Q: Which surface of the bacterial ribonuclease VapC does this 75-residue minibinder cover?

The target is: MSLLVDTSVWSLAFRRDGQQGVPEVGALRAALQGADQVFTTGLVLQEVLQGFAGPKNRDELVERLSVLAFLQPDKQDHIAAAGIRNSCRRRGVQIGTIDALLIQLCQRYDLTLLTTDQDFQAASQHVDVRLWV

The starting binder is: MTAEEILRFYEPIVGRIGEDDPAGEEARRFTRYAMILAFIEDDDEDAERVVRFLAREARRYDRELAEVFERAVRR

Structure prediction before any mutation:
Amino acid sequence: MSLLVDTSVWSLAFRRDGQQGVPEVGALRAALQGADQVFTTGLVLQEVLQGFAGPKNRDELVERLSVLAFLQPDKQDHIAAAGIRNSCRRRGVQIGTIDALLIQLCQRYDLTLLTTDQDFQAASQHVDVRLWV
Amino acid sequence: MTAEEILRFYEPIVGRIGEDDPAGEEARRFTRYAMILAFIEDDDEDAERVVRFLAREARRYDRELAEVFERAVRR
Repeated sequence: MSLLVDTSVWSLAFRRDGQQGVPEVGALRAALQGADQVFTTGLVLQEVLQGFAGPKNRDELVERLSVLAFLQPDKQDHIAAAGIRNSCRRRGVQIGTIDALLIQLCQRYDLTLLTTDQDFQAASQHVDVRLWV
Repeated sequence: MTAEEILRFYEPIVGRIGEDDPAGEEARRFTRYAMILAFIEDDDEDAERVVRFLAREARRYDRELAEVFERAVRR
């Protein structure tokens, strides 16, 4: 199984109190110990850093996350992501620009999205995306 | 997960870092993930011990990977 891990899960994992009772953080820990591949994007890294309040060292966070495989959206990914967001909006589901890109990348690379954000569950009813449950 | 538990998990894996097959690629990937897993733990000293161990073991087999770990060591 190959995971694309979003900002919500990373942010909880880096907070001591944010890890307790969160199955998605448990799934991340298991993936990091197992045979599963873990992917991220530069956009997710940016969001994690923008919200990072410590107590851990920010430069160390960057160094540690840089060991992951980073997916780079191309022009076609952005075009497809716009379609995904528009399709969701027509069905009353509001997702952000980055969320739509993550869905597109999961489709392109056949990945499972690991997230705590309930908007992805709603989106999955209208667009093809596999969520870790 | 304590640093000691993480180190025990990786100890049998590190010997495969130098292999030129899929098992070697997996070992190199798993040891990189230890940098993140150790950082998620809330004891910076324990995280440093894990990264120092991986740097030492990787130096024996894969100079480029060892340099990744060595840059992460804070002293």

A: It covers a hydrophobic patch that includes target Ala13, Phe14, Leu32, Val67 and Leu68, bordered by the charged Arg29, Lys56, Glu60, Glu63 and Arg64. The binder's second helix supplies most of the contacts. All structures and binding outcomes here are computed, not measured.

Q: Each step mutates the best design so far, the parent. How is V51E expected to bind relative to the start?

A: Binding is likely much impaired. Binder Val51, on the third helix, only grazes target Arg64, and the variant has no reliable pose. Glutamate could in principle pair with arginine, but a charge here may disturb the binder's own packing.

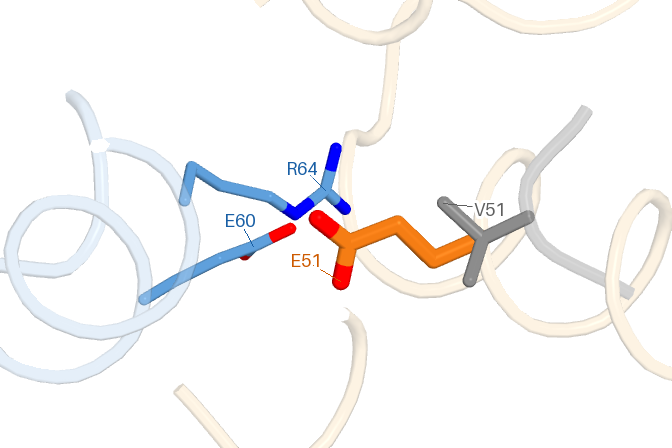
V51E laid onto the parent's pose near target Glu60 and Arg64, with the old side chain gray, the new one orange and target residues blue. Only one of the repeated predictions is pictured each time, with dashes for its possible hydrogen bonds; the text follows the consensus of the predictions, so the two can differ.

Q: Is the binder worse than the parent after R32M and M35E together?

A: Yes, it is predicted to bind far worse. Both second-helix residues rest against target Val67 in the parent, and binder Met35 also packs and makes a backbone hydrogen bond with target Arg64. The variant cannot be placed with confidence. Lost packing is a plausible cause, though neither mutation can be blamed separately.

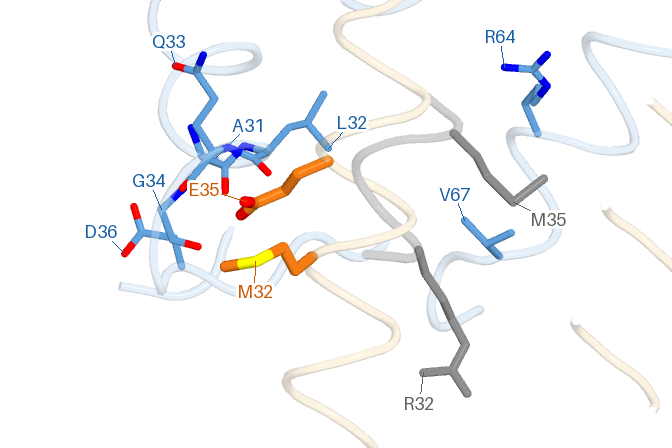
R32M and M35E laid onto the parent's pose, with target residues including Leu32, Arg64 and Val67.

Q: Does L37A weaken the interaction?

A: Yes, the predicted interaction weakens. Binder Leu37, on the second helix, leans on target Gln33. How the variant sits is uncertain, but alanine probably leaves some of that space unfilled.

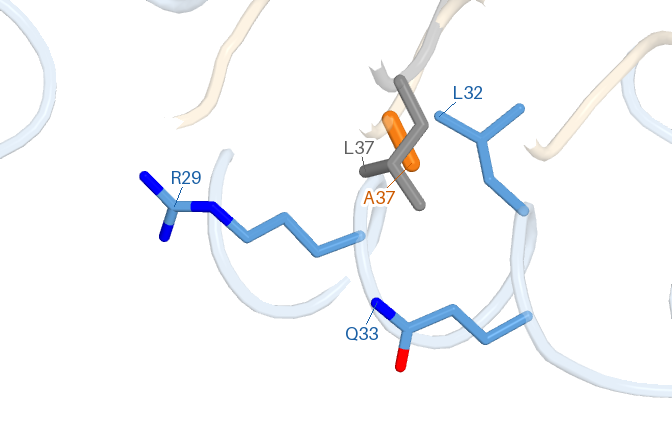
L37A with target Arg29, Leu32 and Gln33.

Q: What is the expected outcome of A38E?

A: Probably much diminished binding. Binder Ala38, on the second helix, just brushes target Arg64, and no dependable pose emerges with glutamate. The site may lack room for a longer, charged side chain, even with an opposite charge nearby.

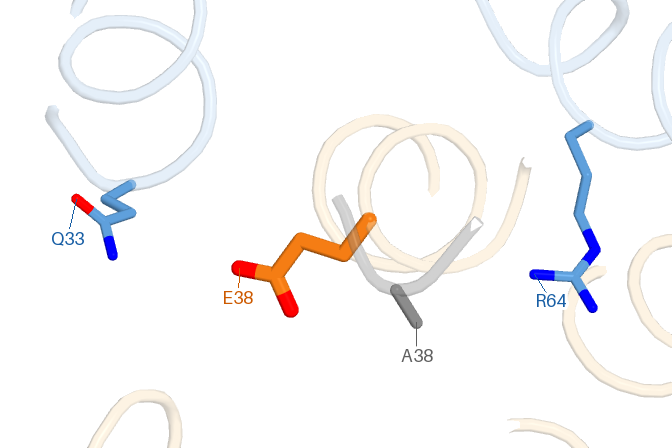
A38E laid onto the parent's pose, with target Gln33 and Arg64.

Q: How does R32L with R71Y affect affinity?

A: Predicted affinity falls sharply. Binder Arg32 lies against target Val67, while binder Arg71, on the fourth helix, forms a salt bridge with target Glu63. Tyrosine cannot supply that charge pair, but with two mutations and an uncertain pose, the bridge's share of the loss is unknown.

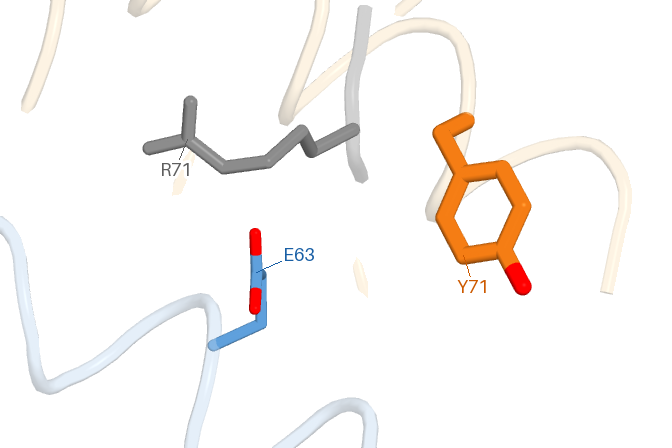
R71Y laid onto the parent's pose beside target Glu63.

Q: How does F39Y change binding?

A: It severely erodes modelled binding. Binder Phe39, near the end of the second helix, nestles among target Phe14, Lys56, Glu60, Leu61 and Arg64, and its backbone hydrogen-bonds to Lys56. Tyrosine adds only a hydroxyl, yet the variant has no trustworthy placement. The site may be too snug for that group, or may bury it without a partner.

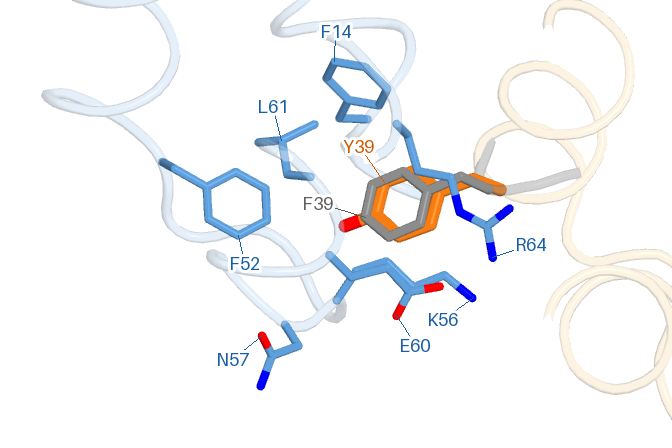
F39Y among target residues including Phe14, Lys56, Glu60, Leu61 and Arg64.

Q: How should L37H with F39W compare with the parent?

A: Binding is likely impaired. On the binder, a more polar ring replaces the leucine beside target Gln33, and a bulkier ring replaces the phenylalanine beside target Phe14 and Leu61. Either could spoil the fit, and the modelled complex is too uncertain to show new contacts.

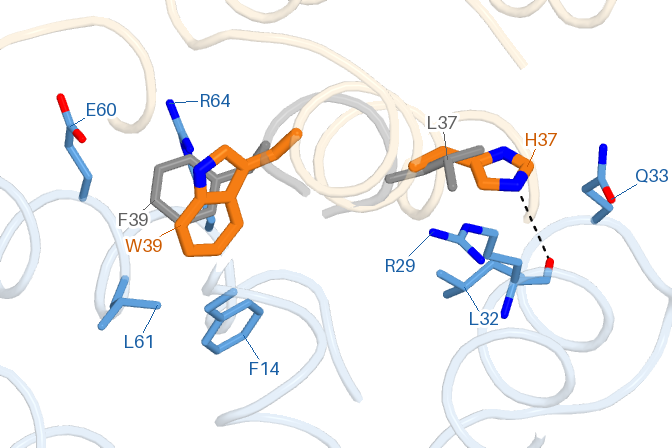
L37H and F39W with target residues including Phe14, Leu32, Gln33 and Arg64.

Q: Is the binder worse after L37Y and F39D?

A: Yes, it is expected to bind far worse, and its position on the target is unresolved. Aspartate removes the aromatic packing of binder Phe39 and could bring a negative charge near target Glu60. That seems unfavorable, although the larger tyrosine near target Gln33 may also contribute.

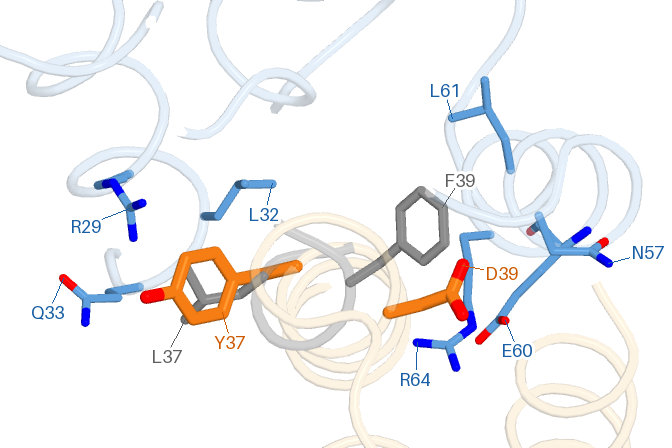
L37Y and F39D laid onto the parent's pose, with target residues including Gln33, Glu60, Leu61 and Arg64.

Q: Does D42L weaken the interaction?

A: No, the predicted interaction tightens greatly, and this variant becomes the parent. Binder Asp42, in the loop after the second helix, has only a glancing contact with target Lys56, and Leu42 has a similarly faint one with target Arg16. These contacts do not explain so large a gain. Removing a charge from a very acidic stretch of the binder may help the loop settle.

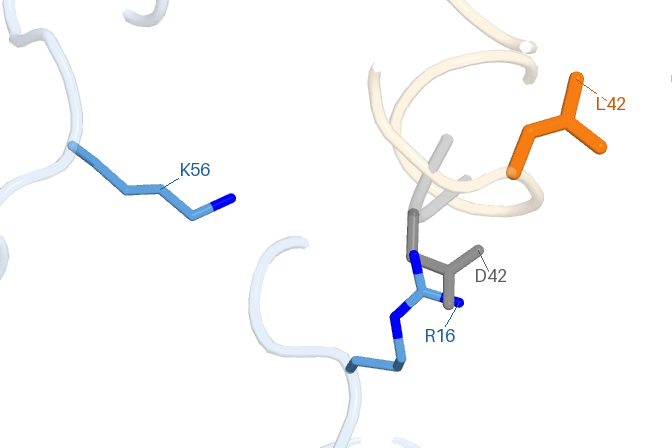
D42L with target Arg16 and Lys56.

Q: What is the expected outcome of F9L with F30N?

A: Probably improved binding, and both mutations are carried forward. On the binder's first helix, Leu9 packs against target Gln33, which Phe9 hardly reaches. On the second helix, Asn30 gives up the packing of Phe30 against target Gly34 and Ala35 and merely skims Gly34. Binder Arg29 also loses a hydrogen bond to the backbone of target Asp36. The new packing may outweigh those losses, but this step cannot divide the credit.

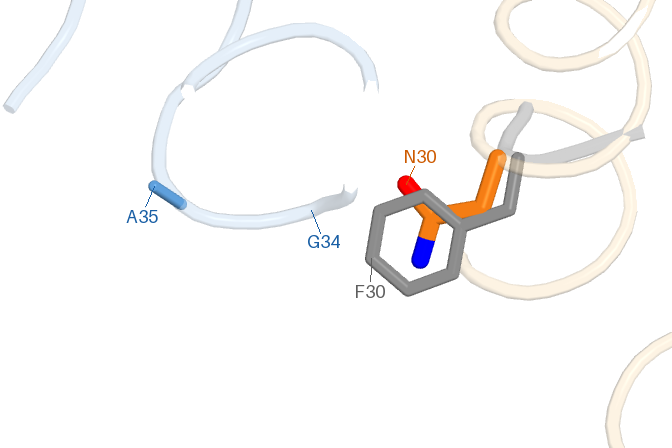
F30N with target Gly34 and Ala35.

Q: What does I40T do to affinity?

A: Computed affinity decreases. Binder Ile40, on the second helix, sits against target Ala13 and Phe14, with a backbone hydrogen bond to target Gln19. Threonine keeps these and adds a backbone hydrogen bond to target Arg29. Elsewhere, binder Arg29 gains a bond to the backbone of target Ala35, while binder Leu37 loses its packing with target Leu32. The extra polar contacts apparently do not repay the loss of hydrophobic surface.

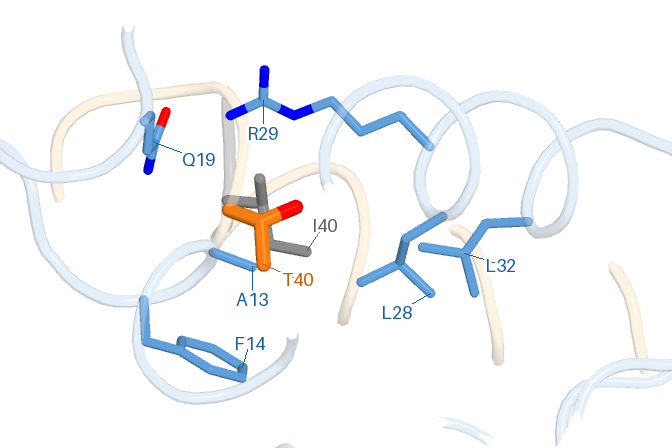
I40T with target residues including Ala13, Phe14, Gln19 and Arg29.

Q: Briefly, how does R29P change binding?

A: It is predicted to erode binding greatly. Binder Arg29 lies along target Gln37, whereas proline only brushes target Gln33 and Gly34. Proline lacks the backbone hydrogen that a helix needs, so it may distort the second helix. A new salt bridge between binder Asp44 and target Arg64 does not make up the difference.

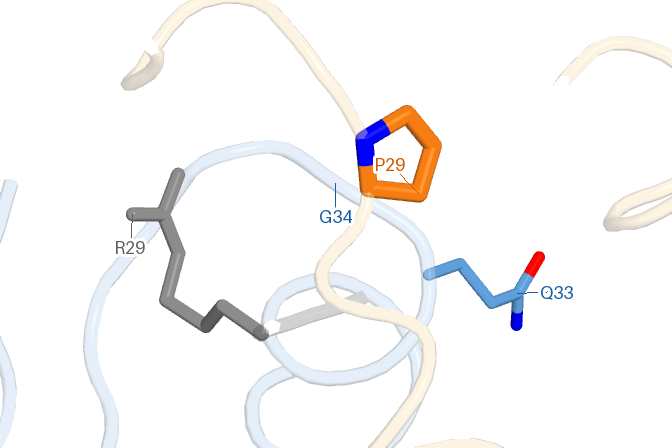
R29P, with the parent laid onto the variant's pose, near target Gln33 and Gly34.

Q: How is D21G expected to bind relative to the parent?

A: It is likely comparable, so the parent stays. Binder position 21 lies in a loop and has no lasting contact with the target as either residue. The salt bridge from binder Asp44 to target Arg64 appears here too, without evident benefit.

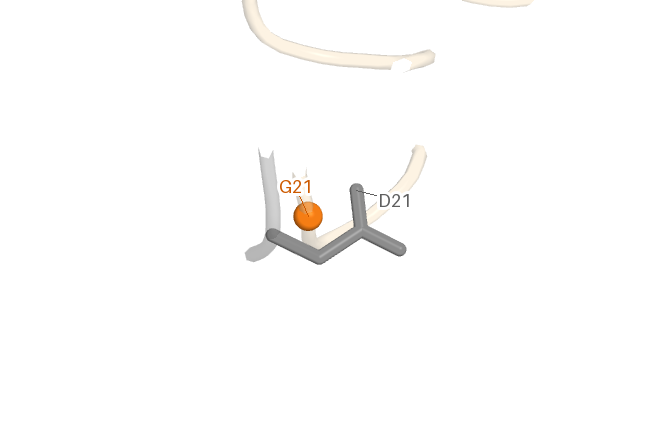
D21G, with no target residue near enough to be drawn.

Q: Is the binder worse after N30F and I40L?

A: Yes, it is predicted to bind worse. Restoring binder Phe30 recovers the packing with target Gly34 and Ala35. Binder Leu40 still meets target Ala13 and Phe14 but loses the backbone hydrogen bond to target Gln19, and binder Leu37 no longer packs against target Arg29. Isoleucine's shape may suit this site better, though the two mutations cannot be separated.

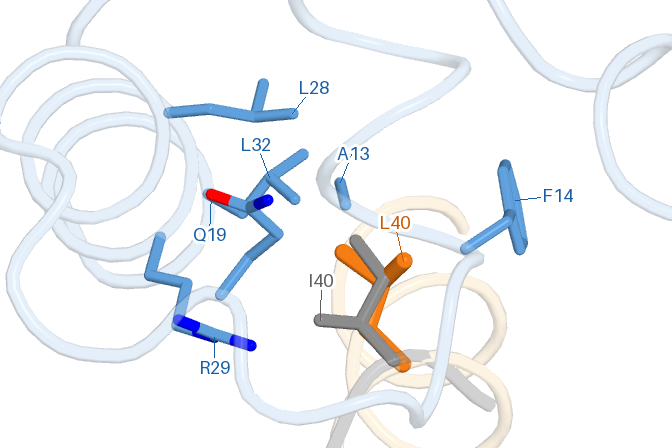
I40L with target residues including Ala13, Phe14, Gln19 and Arg29.

Q: Does Y33N weaken the interaction?

A: Yes, the modelled interaction weakens. Binder Tyr33, in the middle of the second helix, spans target Leu32, Gln37, Val38 and Leu68 and hydrogen-bonds to the backbone of Val38. Asparagine keeps only the Leu32 packing and bonds instead to the backbones of target Gly34 and Asp36. Other contacts appear, including binder Glu26 with target Ala35 and binder Ile36 with target Trp10, but they seem a poor substitute for the ring's broad reach.

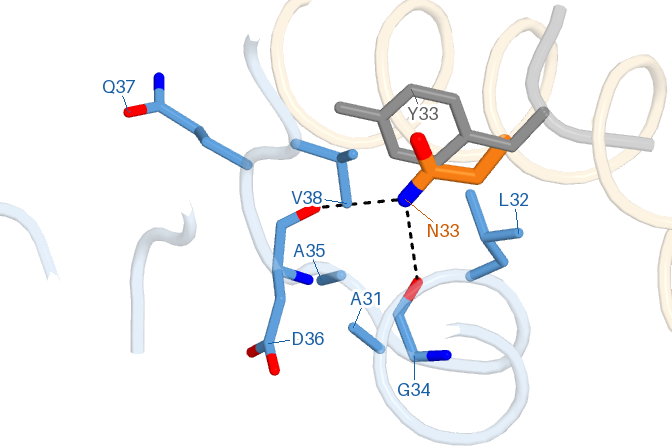
Y33N with target residues including Leu32, Gly34, Asp36, Gln37 and Val38.

Q: What is the expected outcome of F69L?

A: Probably improved binding, and the mutation joins the parent. Binder position 69, on the fourth helix, makes no steady contact with the target before or after. Its neighbor, binder Val68, now packs against target Val67. The effect is presumably indirect, with the smaller side chain letting the helix sit differently.

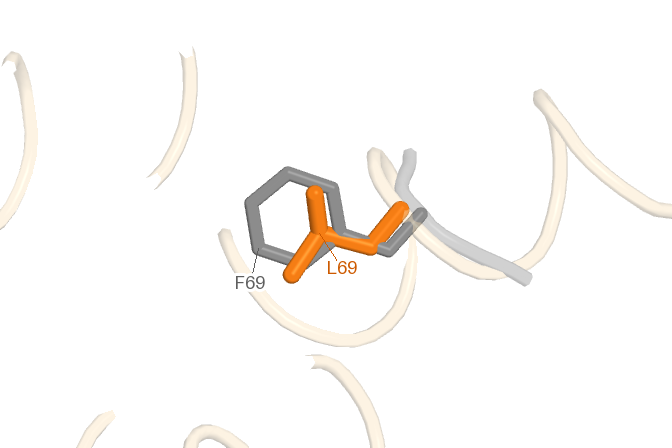
F69L, with no target residue close enough to appear.

Q: How does F39W alone affect the affinity of this parent?

A: Predicted affinity decreases. In this parent, binder Phe39 packs against target Arg64, and tryptophan does the same. Binder Tyr10 gains a hydrogen bond to the backbone of target Leu32, and binder Glu48 is no longer close to the like charge of target Glu60. Both changes look helpful, so the contacts do not explain the loss. The larger ring may simply fit less well.

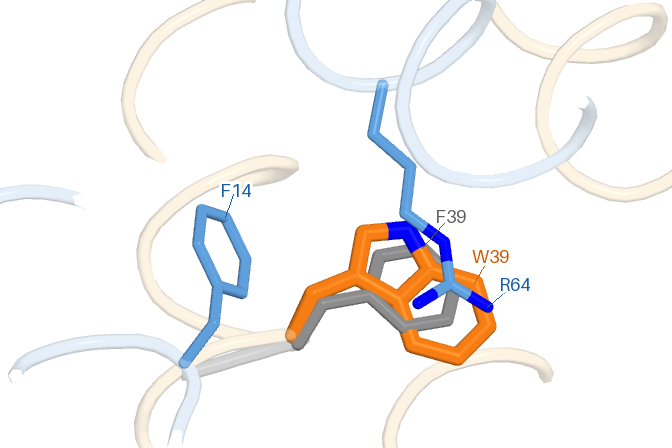
F39W with target Phe14 and Arg64.

Q: In short, how does A34L change binding?

A: It boosts predicted binding and is kept. Binder position 34, on the second helix, only grazes target Leu32 as either residue, so direct contact offers little explanation. Leucine may steady the binder's own packing. The close approach of binder Glu48 to target Glu60 disappears, but it also does with F39W, so that alone is unlikely to be the reason.

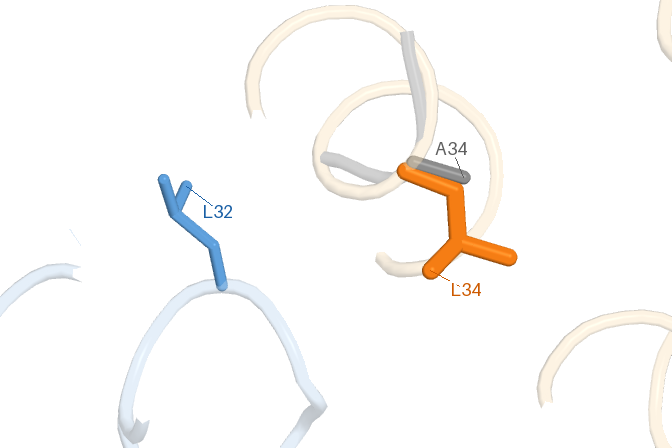
A34L beside target Leu32.

Q: Which design ranks best overall?

A: The one carrying F9L, F30N, A34L, D42L and F69L, which is predicted to bind far better than the start and has a confidently modelled interface.

Its sequence is: MTAEEILRLYEPIVGRIGEDDPAGEEARRNTRYLMILAFIELDDEDAERVVRFLAREARRYDRELAEVLERAVRR

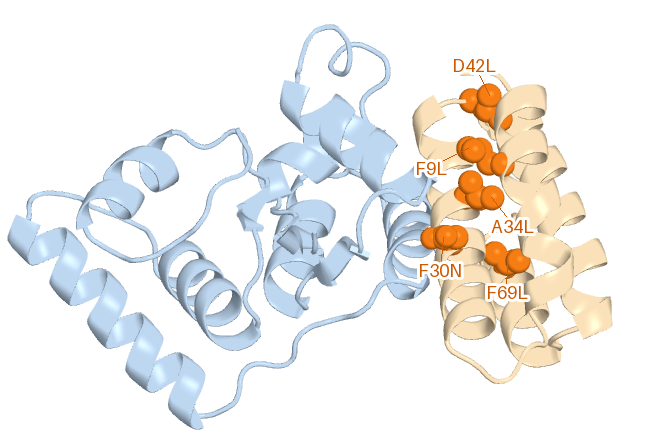
The whole final complex, with the target pale blue, the binder pale orange and the side chains that differ from the start as orange spheres.

Q: What does this target want from a binder?

A: The predictions favor a helix with a closely fitted hydrophobic face. Binder Tyr33 covers target Leu32, Val38 and Leu68 and bonds to the backbone of Val38. Binder Met35 and Ile36 meet target Val67, binder Leu37 meets target Arg29 and Leu32, and binder Ile40 meets target Ala13 and Phe14. Against target Arg64, phenylalanine at binder position 39 is preferred to tyrosine or tryptophan. At the rim, binder Glu41 and Arg71 form salt bridges with target Arg29 and Glu63, though neither is tested alone.

Around that face, the predictions favor leucine at binder positions 34, 42 and 69, and Leu9 together with Asn30. They disfavor glutamate at binder positions 38 and 51 despite the nearby target Arg64, proline at 29, and smaller or more polar side chains at 33, 37 and 40, even where new hydrogen bonds form.